# Mutating a nanobody against a putative quinol monooxygenase

The target is a putative quinol monooxygenase from an unclassified Pseudomonas.

Target sequence: MSNAVHLLATLHAHPGHGPTLEAALRQLVPASRAEAGCLQYELHQDRDTPERFYMLEIWRSAAALEHHRQTEHFLRFGREHGHLLANFKLTYHTPLA

Starting nanobody, numbered sequentially along the chain: QVQLQESGGGLVQAGGSLRLSCAASGSTFGSSALGWYRQAPGKEREFVAGILFFGLAKYADSVKGRFTISRDNAKNTVYLQMNSLKPEDTAVYYCAVLLRILDDDSPYPEEDFQYWGQGTQVTVSS

The two are predicted to dock like this:
Amino acid sequence: MSNAVHLLATLHAHPGHGPTLEAALRQLVPASRAEAGCLQYELHQDRDTPERFYMLEIWRSAAALEHHRQTEHFLRFGREHGHLLANFKLTYHTPLA
Amino acid sequence: QVQLQESGGGLVQAGGSLRLSCAASGSTFGSSALGWYRQAPGKEREFVAGILFFGLAKYADSVKGRFTISRDNAKNTVYLQMNSLKPEDTAVYYCAVLLRILDDDSPYPEEDFQYWGQGTQVTVSS
Repeated sequence: MSNAVHLLATLHAHPGHGPTLEAALRQLVPASRAEAGCLQYELHQDRDTPERFYMLEIWRSAAALEHHRQTEHFLRFGREHGHLLANFKLTYHTPLA
Repeated sequence: QVQLQESGGGLVQAGGSLRLSCAASGSTFGSSALGWYRQAPGKEREFVAGILFFGLAKYADSVKGRFTISRDNAKNTVYLQMNSLKPEDTAVYYCAVLLRILDDDSPYPEEDFQYWGQGTQVTVSS
């Protein structure tokens, strides 16, 4: 769909906090997938850096992504677990194939 | 719509401290990026400090080590703790909100910020 938003979120925990961040991200996944605008929400861990995680996301539209960012499950993750992050990166991309 | 009110400015001796607050009304900050800017007389407004929704902070070089930004999302308030103040810190300080989430690599360009407070005067005497 030409209006869909494809997004890679990269989340890097502080040293020693990888398992806690993983647990928090795992709780976020089912709630995010339940949103009507969510087409993909998959949690991945970097193979070489266990504290680094990826969320592979596709949203039906920019409005759907904005709605996600205002949901209680997203805001709660930020309030309760944002301190675990040493680094946070958003990469927006275009599917080519 | 977010309406912003700064407070905590005033006159202070060089070497002193002030804590600025910026409270939002009308709606919450949500996942927004927050910033402090300042403008001295006759100068362009400049970035001072920014804080992401997840608590990661960035600072202008001129204030690193002296200023600390923090946010309290439950109180819908952002703070700027200013220590070791110098006469060159004299300016009107503005808080600003960008209604979107930013990452660590995102710039804090003034033109992207959507809502601005009225400003609070900070005057540092020698």

All structures and outcomes here are computed predictions, and none has been checked at the bench.

1. What happens if the nanobody takes S31K in CDR1 and F54Y in CDR2? Predicted binding is weaker, and no reliable pose emerges. In the parent, the best design so far, S31 hydrogen-bonds to the target's Q70 and R69 backbone, while F54 lies against its F74, F77, G78, G82, L85 and F88. Lysine may be repelled by R69, or the tyrosine hydroxyl may suit that greasy patch poorly.

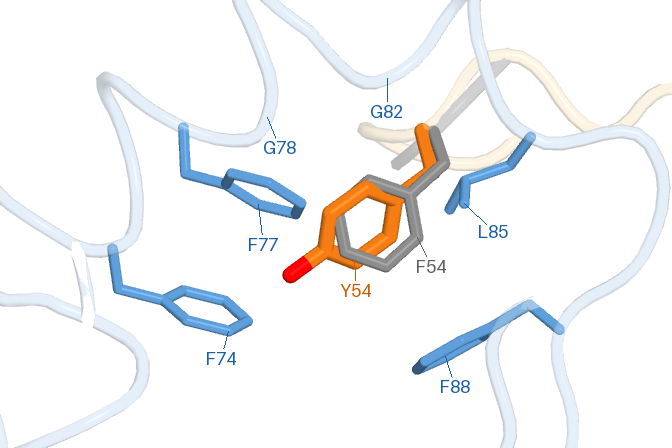
F54Y on the parent's pose near F74, F77, L85 and F88, with the old side chain gray, the new orange and target residues blue. Here and below, any dashes link polar atoms that lie close in one sampled model; the text counts only contacts that most of the models share.

2. How about F53L in CDR2 with I101Y in CDR3? Predicted affinity is essentially unchanged, so the parent stays. The nanobody repositions: residue 53 trades the target's F74, L75 and G78 for R69 and F88, while residue 101 leaves R69, F74 and F88 for K89 and L90. The new packing may offset what is lost, including both S31 hydrogen bonds.

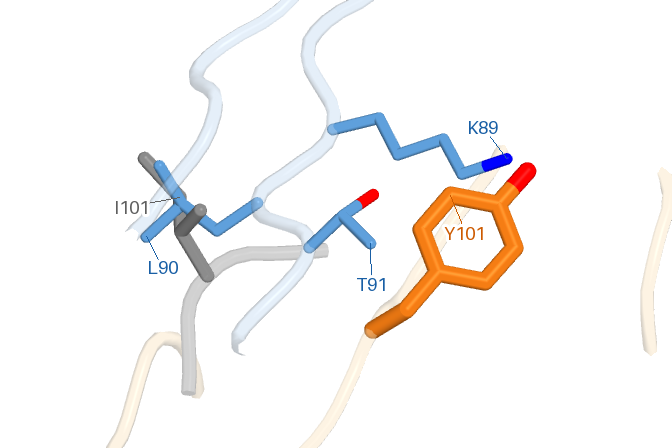
I101Y near the target's K89, L90 and T91, with the old binder laid onto the new pose.

3. Does the nanobody benefit from S31F together with D105G in CDR3? The pair is expected to reduce affinity, and its placement is uncertain. Phenylalanine cannot make serine's side-chain hydrogen bonds, and glycine gives up D105's salt bridge to the target's K89. Either loss could be responsible.

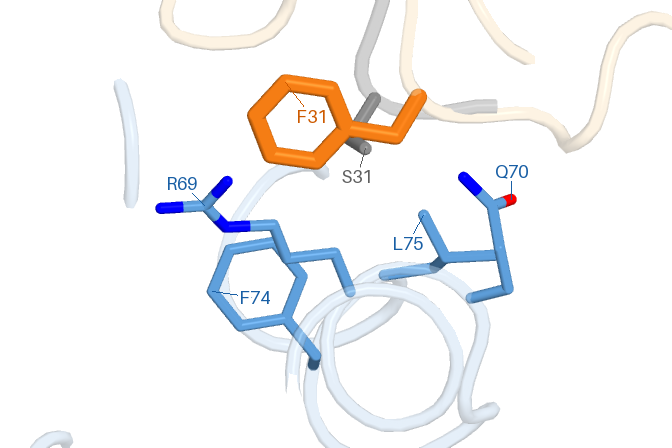
S31F on the parent's pose, beside the target's R69, Q70, F74 and L75.

4. What do S31R and the CDR3 mutation D103W do? This variant underperforms in silico and finds no convincing pose. D103 had lain along the target's strand from F88 to L90, pairing with K89's charge and hydrogen-bonding to the L90 backbone. Tryptophan lacks that carboxylate, and arginine at 31 would bring positive charge near the target's R69.

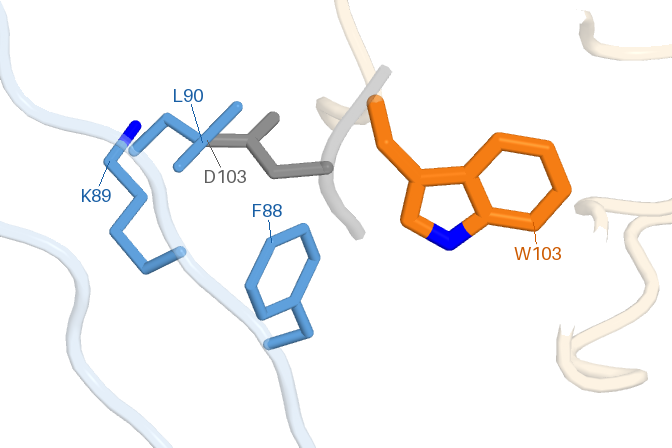
D103W on the parent's pose, beside the target's F88, K89 and L90.

5. Will G30R in CDR1 and L56S in CDR2 make a difference? Predicted binding holds about level, and the parent is kept. G30 only grazed the target's Q70 and L75, whereas arginine rests against L75. Serine at 56 loses leucine's contact with the target's N87. The effects may cancel, or both may be small.

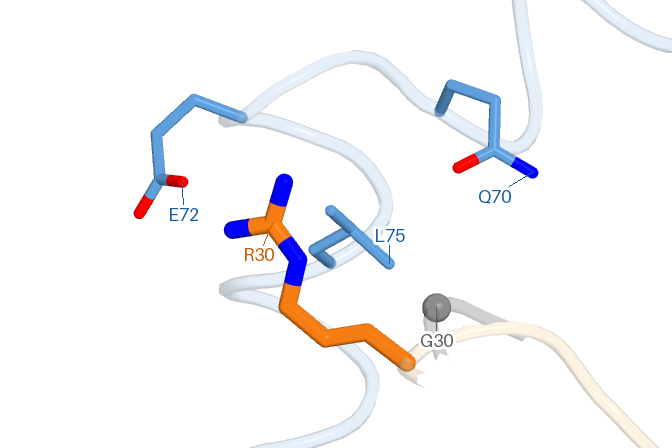
G30R near the target's Q70, E72 and L75.

6. What if F54Y is paired with I101V? Predicted affinity hardly moves, so neither is adopted. Y54 retains only the target's L85 and F88, and the shorter V101 only F88, though the nanobody's F53 also reaches F88. The thinner contacts do not explain the even result, but tyrosine's tolerance here points to S31K as the likelier problem in round 1.

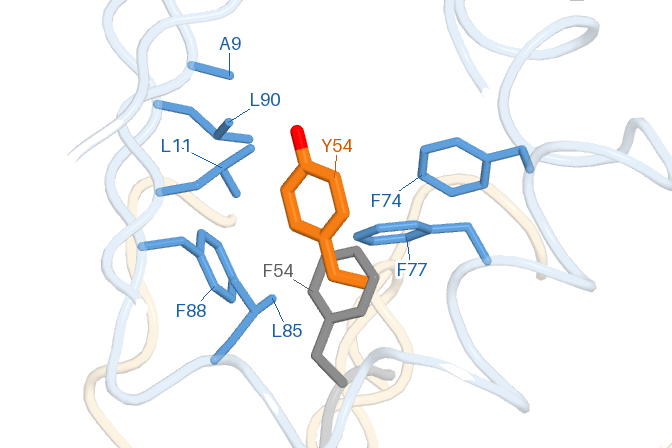
F54Y among target residues including F74, F77, L85 and F88.

7. Where do F53M and the CDR3 mutation D104S lead? Together they are predicted to strengthen binding, and they enter the parent. Flexible methionine keeps the target's F74 and exchanges L75 and G78 for F88 and L90, while the nanobody's L52 and L56 also gain F88. S104 drops aspartate's hydrogen bond to the target's N87 but preserves those to the F88 backbone. Closer packing around F88 may be the benefit, though neither mutation is isolated.

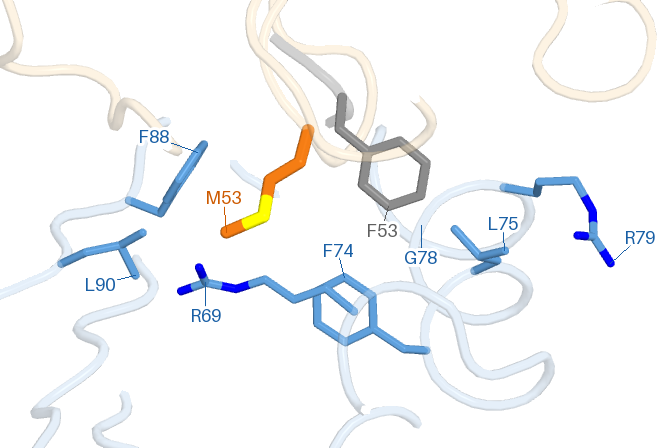
F53M near target residues including F74, L75, F88 and L90.

8. How does the new parent respond to M53K and F54L? Predicted affinity decreases sharply, with no dependable pose. M53 and F54 had together covered the target's F74, F77, L85, F88 and L90. Placing a charge on this nonpolar surface while removing an aromatic ring is plausibly costly on both counts.

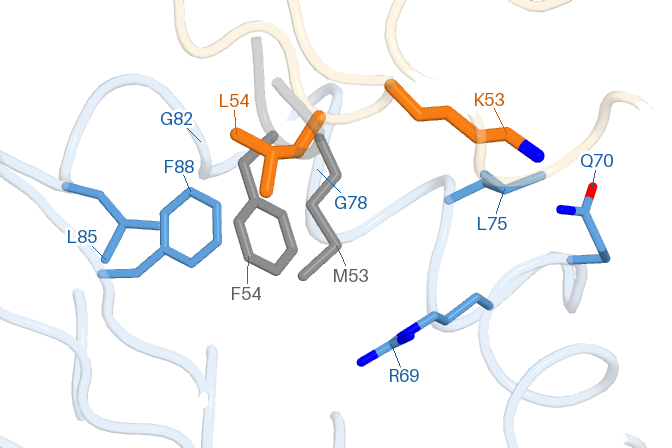
F54L and M53K on the parent's pose, near target residues including R69, L75, L85 and F88.

9. What comes of L52N in CDR2 and L98S in CDR3? Predicted binding is much stronger, and both are carried forward. Yet N52 only brushes the target's F88, where leucine had packed, and residue 98 has no lasting target contact before or after. The effect may be indirect, through loop shape: the nanobody's F54 regains G78 and G82 and its I101 gains F74, although M53 loses F88 and L90 and F54 loses F74.

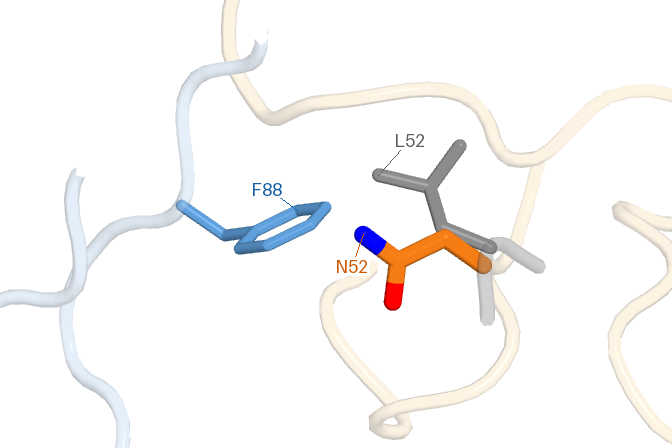
L52N beside the target's F88.

10. Is there anything to gain from S31L with S104R? The variant underperforms badly in silico. L31 forfeits serine's hydrogen bonds to the target's R69 and Q70 and makes no stable contact instead. R104 leans on the target's N87 and keeps the main-chain pairing with F88, but loses the other bond to that backbone. Its charge may also be unwelcome near K89.

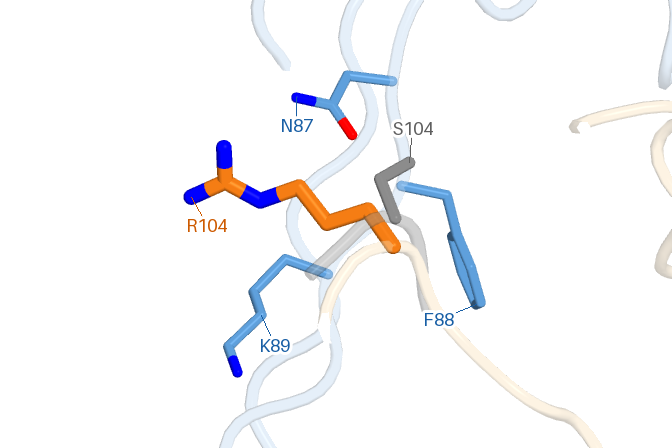
S104R beside the target's N87, F88 and K89.

11. And if CDR3 takes S104N and D105L? Predicted affinity decreases. N104 keeps the bonds to the target's F88 backbone and adds one to N87. L105 touches N87 and K89 but cannot form aspartate's salt bridge, a loss that seems to outweigh the added hydrogen bond.

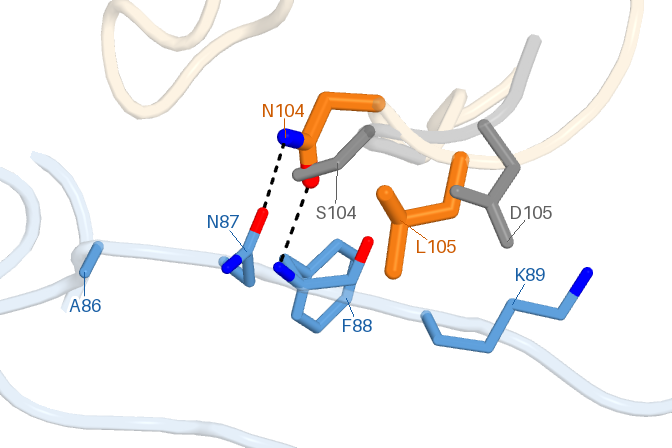
S104N and D105L along the target's A86, N87, F88 and K89.

12. What follows from combining S31F and F54L? They are predicted to weaken binding greatly, and no pose is trustworthy. The parent's S31 hydrogen-bonds to the target's R69 and Q70, and its F54 spans F77, G78, G82, L85 and F88. Position 31 may lack room for a ring, while position 54 may need one.

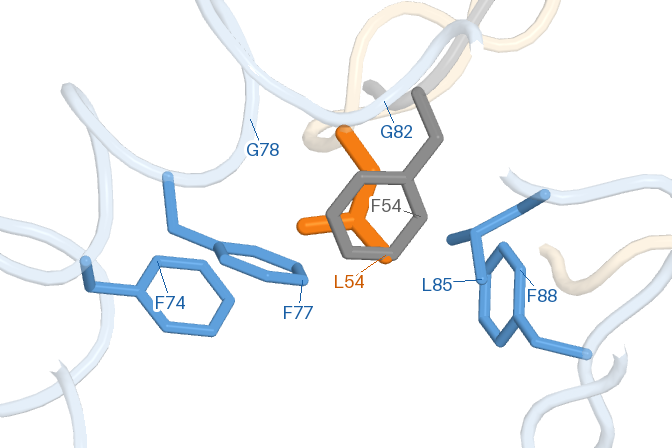
F54L near target residues including F77, G78, G82, L85 and F88.

13. Suppose M53L accompanies F54L: what then? Predicted binding is far weaker. The nanobody shifts, with L53 adding the target's R69 and F88, and L54 gaining F74 but losing G82 and L85. S31's bond to the R69 backbone also goes. Leucine at 53 was tolerated in round 2, albeit in another parent, so suspicion falls on F54L. A flat ring probably fits better over the target's helical glycines.

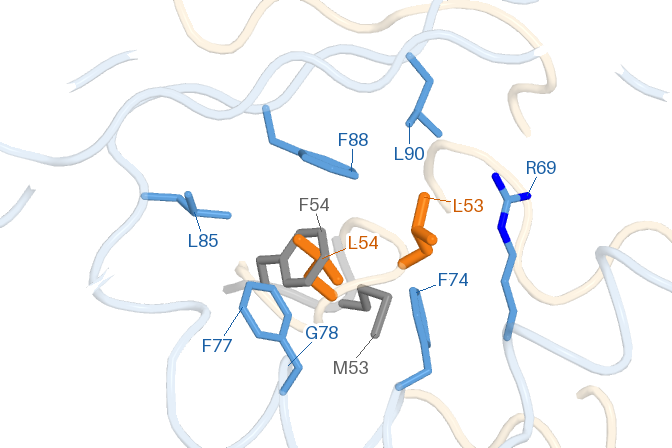
F54L and M53L near target residues including R69, F74, F77 and F88.

14. How do S31G and I101P fare? They are expected to reduce affinity. G31 loses both hydrogen bonds and only skims the target's R69 and L75. P101 keeps R69 but gives up isoleucine's contacts with F74, F88 and L90. Proline probably cannot reach that hydrophobic cluster, and may also distort CDR3.

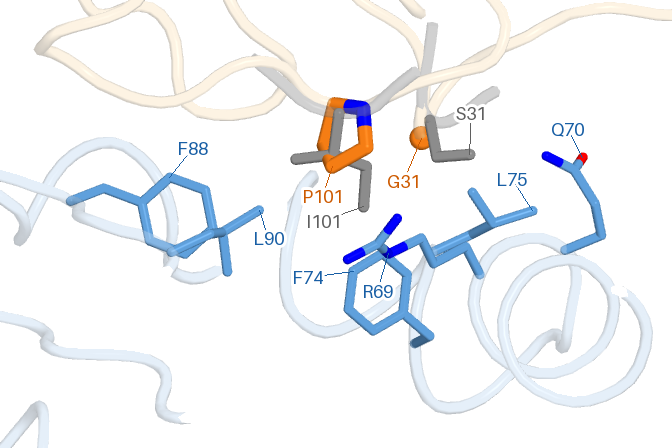
I101P and S31G near target residues including R69, F74, F88 and L90.

15. What is the effect of L56F plus D103I? Predicted affinity decreases steeply, and the complex has no well-defined pose. L56 had fitted against the target's L85, A86 and N87, where phenylalanine may be too bulky. Isoleucine at 103 can offer neither a salt bridge to K89 nor a side-chain hydrogen bond to the L90 backbone.

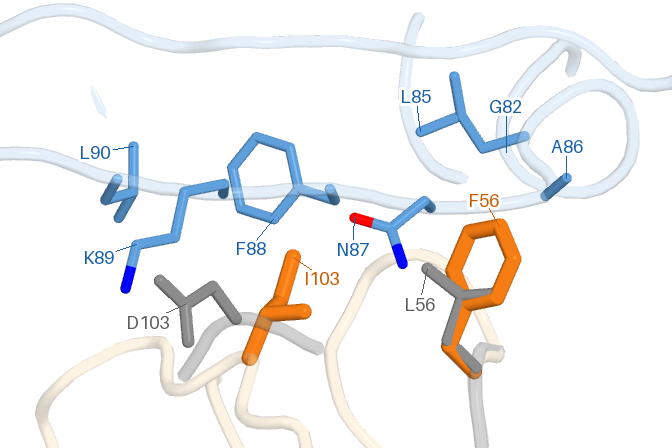
D103I and L56F on the parent's pose, beside the target's L85 through L90.

16. Would N52F and D105Q help or hurt? Predicted binding is much weaker. F52, like asparagine, scarcely meets the target's F88, while neutral Q105 touches N87 and K89 without the salt bridge. The pose moves, costing the nanobody's S31 its bond to R69 and its I101 the contact with F74. Lost charge pairing, added bulk at 52 or both may be to blame.

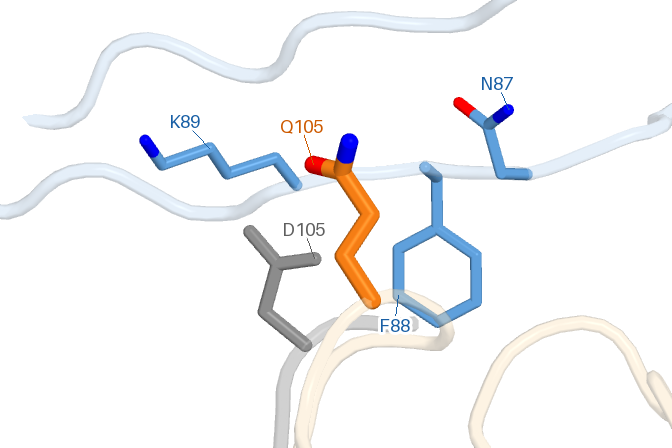
D105Q beside the target's N87, F88 and K89.

17. What about S31A with I101L? This variant outperforms the parent in silico and replaces it. A31 rests on the target's R69 without serine's hydrogen bonds, so those are evidently dispensable. L101 meets the same R69, F74, F88 and L90 as isoleucine, while the nanobody's M53 gains L75 and its D103 packs against L90. A subtly better fit seems likely, though the credit cannot be divided.

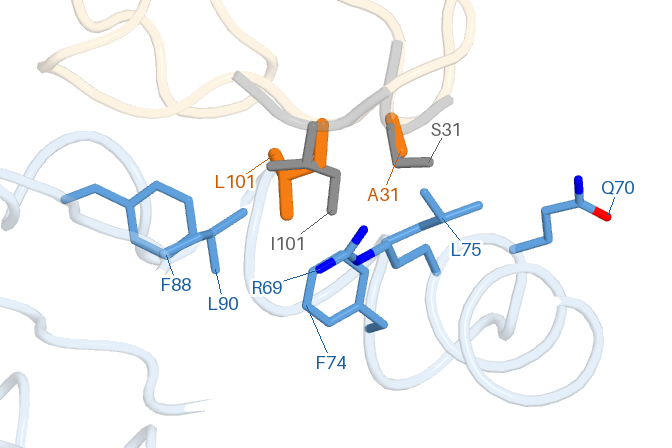
I101L and S31A near target residues including R69, F74, F88 and L90.

18. How do A31I and L101Q compare with that parent? The pair is expected to reduce affinity substantially. In a displaced pose, I31 hardly reaches the target's R69, and Q101 abandons R69, F74, F88 and L90 for K89. A polar amide probably suits the hydrophobic cluster poorly, and isoleucine may be too large at 31.

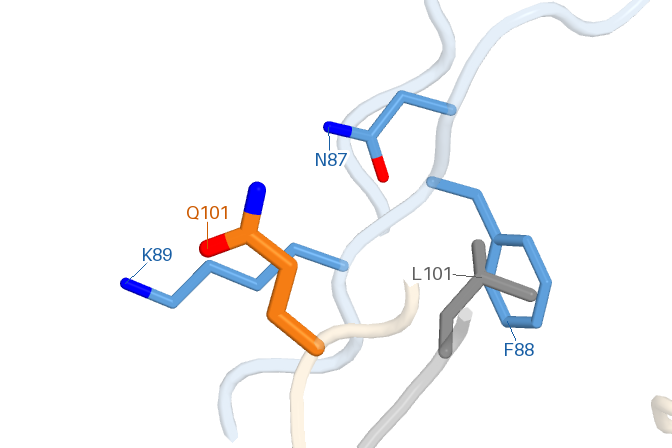
L101Q near the target's N87, F88 and K89, with the old binder laid onto the new pose.

The best design overall comes from round 17 and carries S31A, L52N, F53M, L98S, I101L and D104S. Its predicted binding is far stronger than the starting nanobody's, and its interface is modelled with confidence.

Final sequence: QVQLQESGGGLVQAGGSLRLSCAASGSTFGASALGWYRQAPGKEREFVAGINMFGLAKYADSVKGRFTISRDNAKNTVYLQMNSLKPEDTAVYYCAVSLRLLDSDSPYPEEDFQYWGQGTQVTVSS

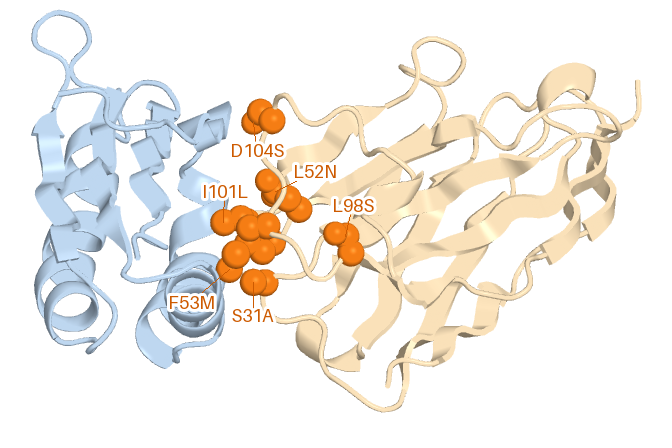
The final complex, with the target pale blue, the nanobody pale orange and side chains that differ from the start as orange spheres.

So what does this target want? The predictions favor nonpolar side chains over its helical face and F88: an aromatic ring at nanobody position 54, methionine at 53 against F74 and L75, leucine at 56 along L85 to F88, and leucine at 101 against R69, F74, F88 and L90. Along the target's strand they favor polar CDR3 residues, with D103 bonding to the L90 backbone, S104 to the F88 backbone and D105 pairing with K89. Position 31 does best with alanine or serine, and N52 with S98 appears to help indirectly.

The predictions argue against bulk at 31, lysine at 53, leucine at 54, proline or glutamine at 101, arginine at 104 and the loss of either aspartate at 103 or 105. Because every mutation came with a partner, each of these preferences is an inference.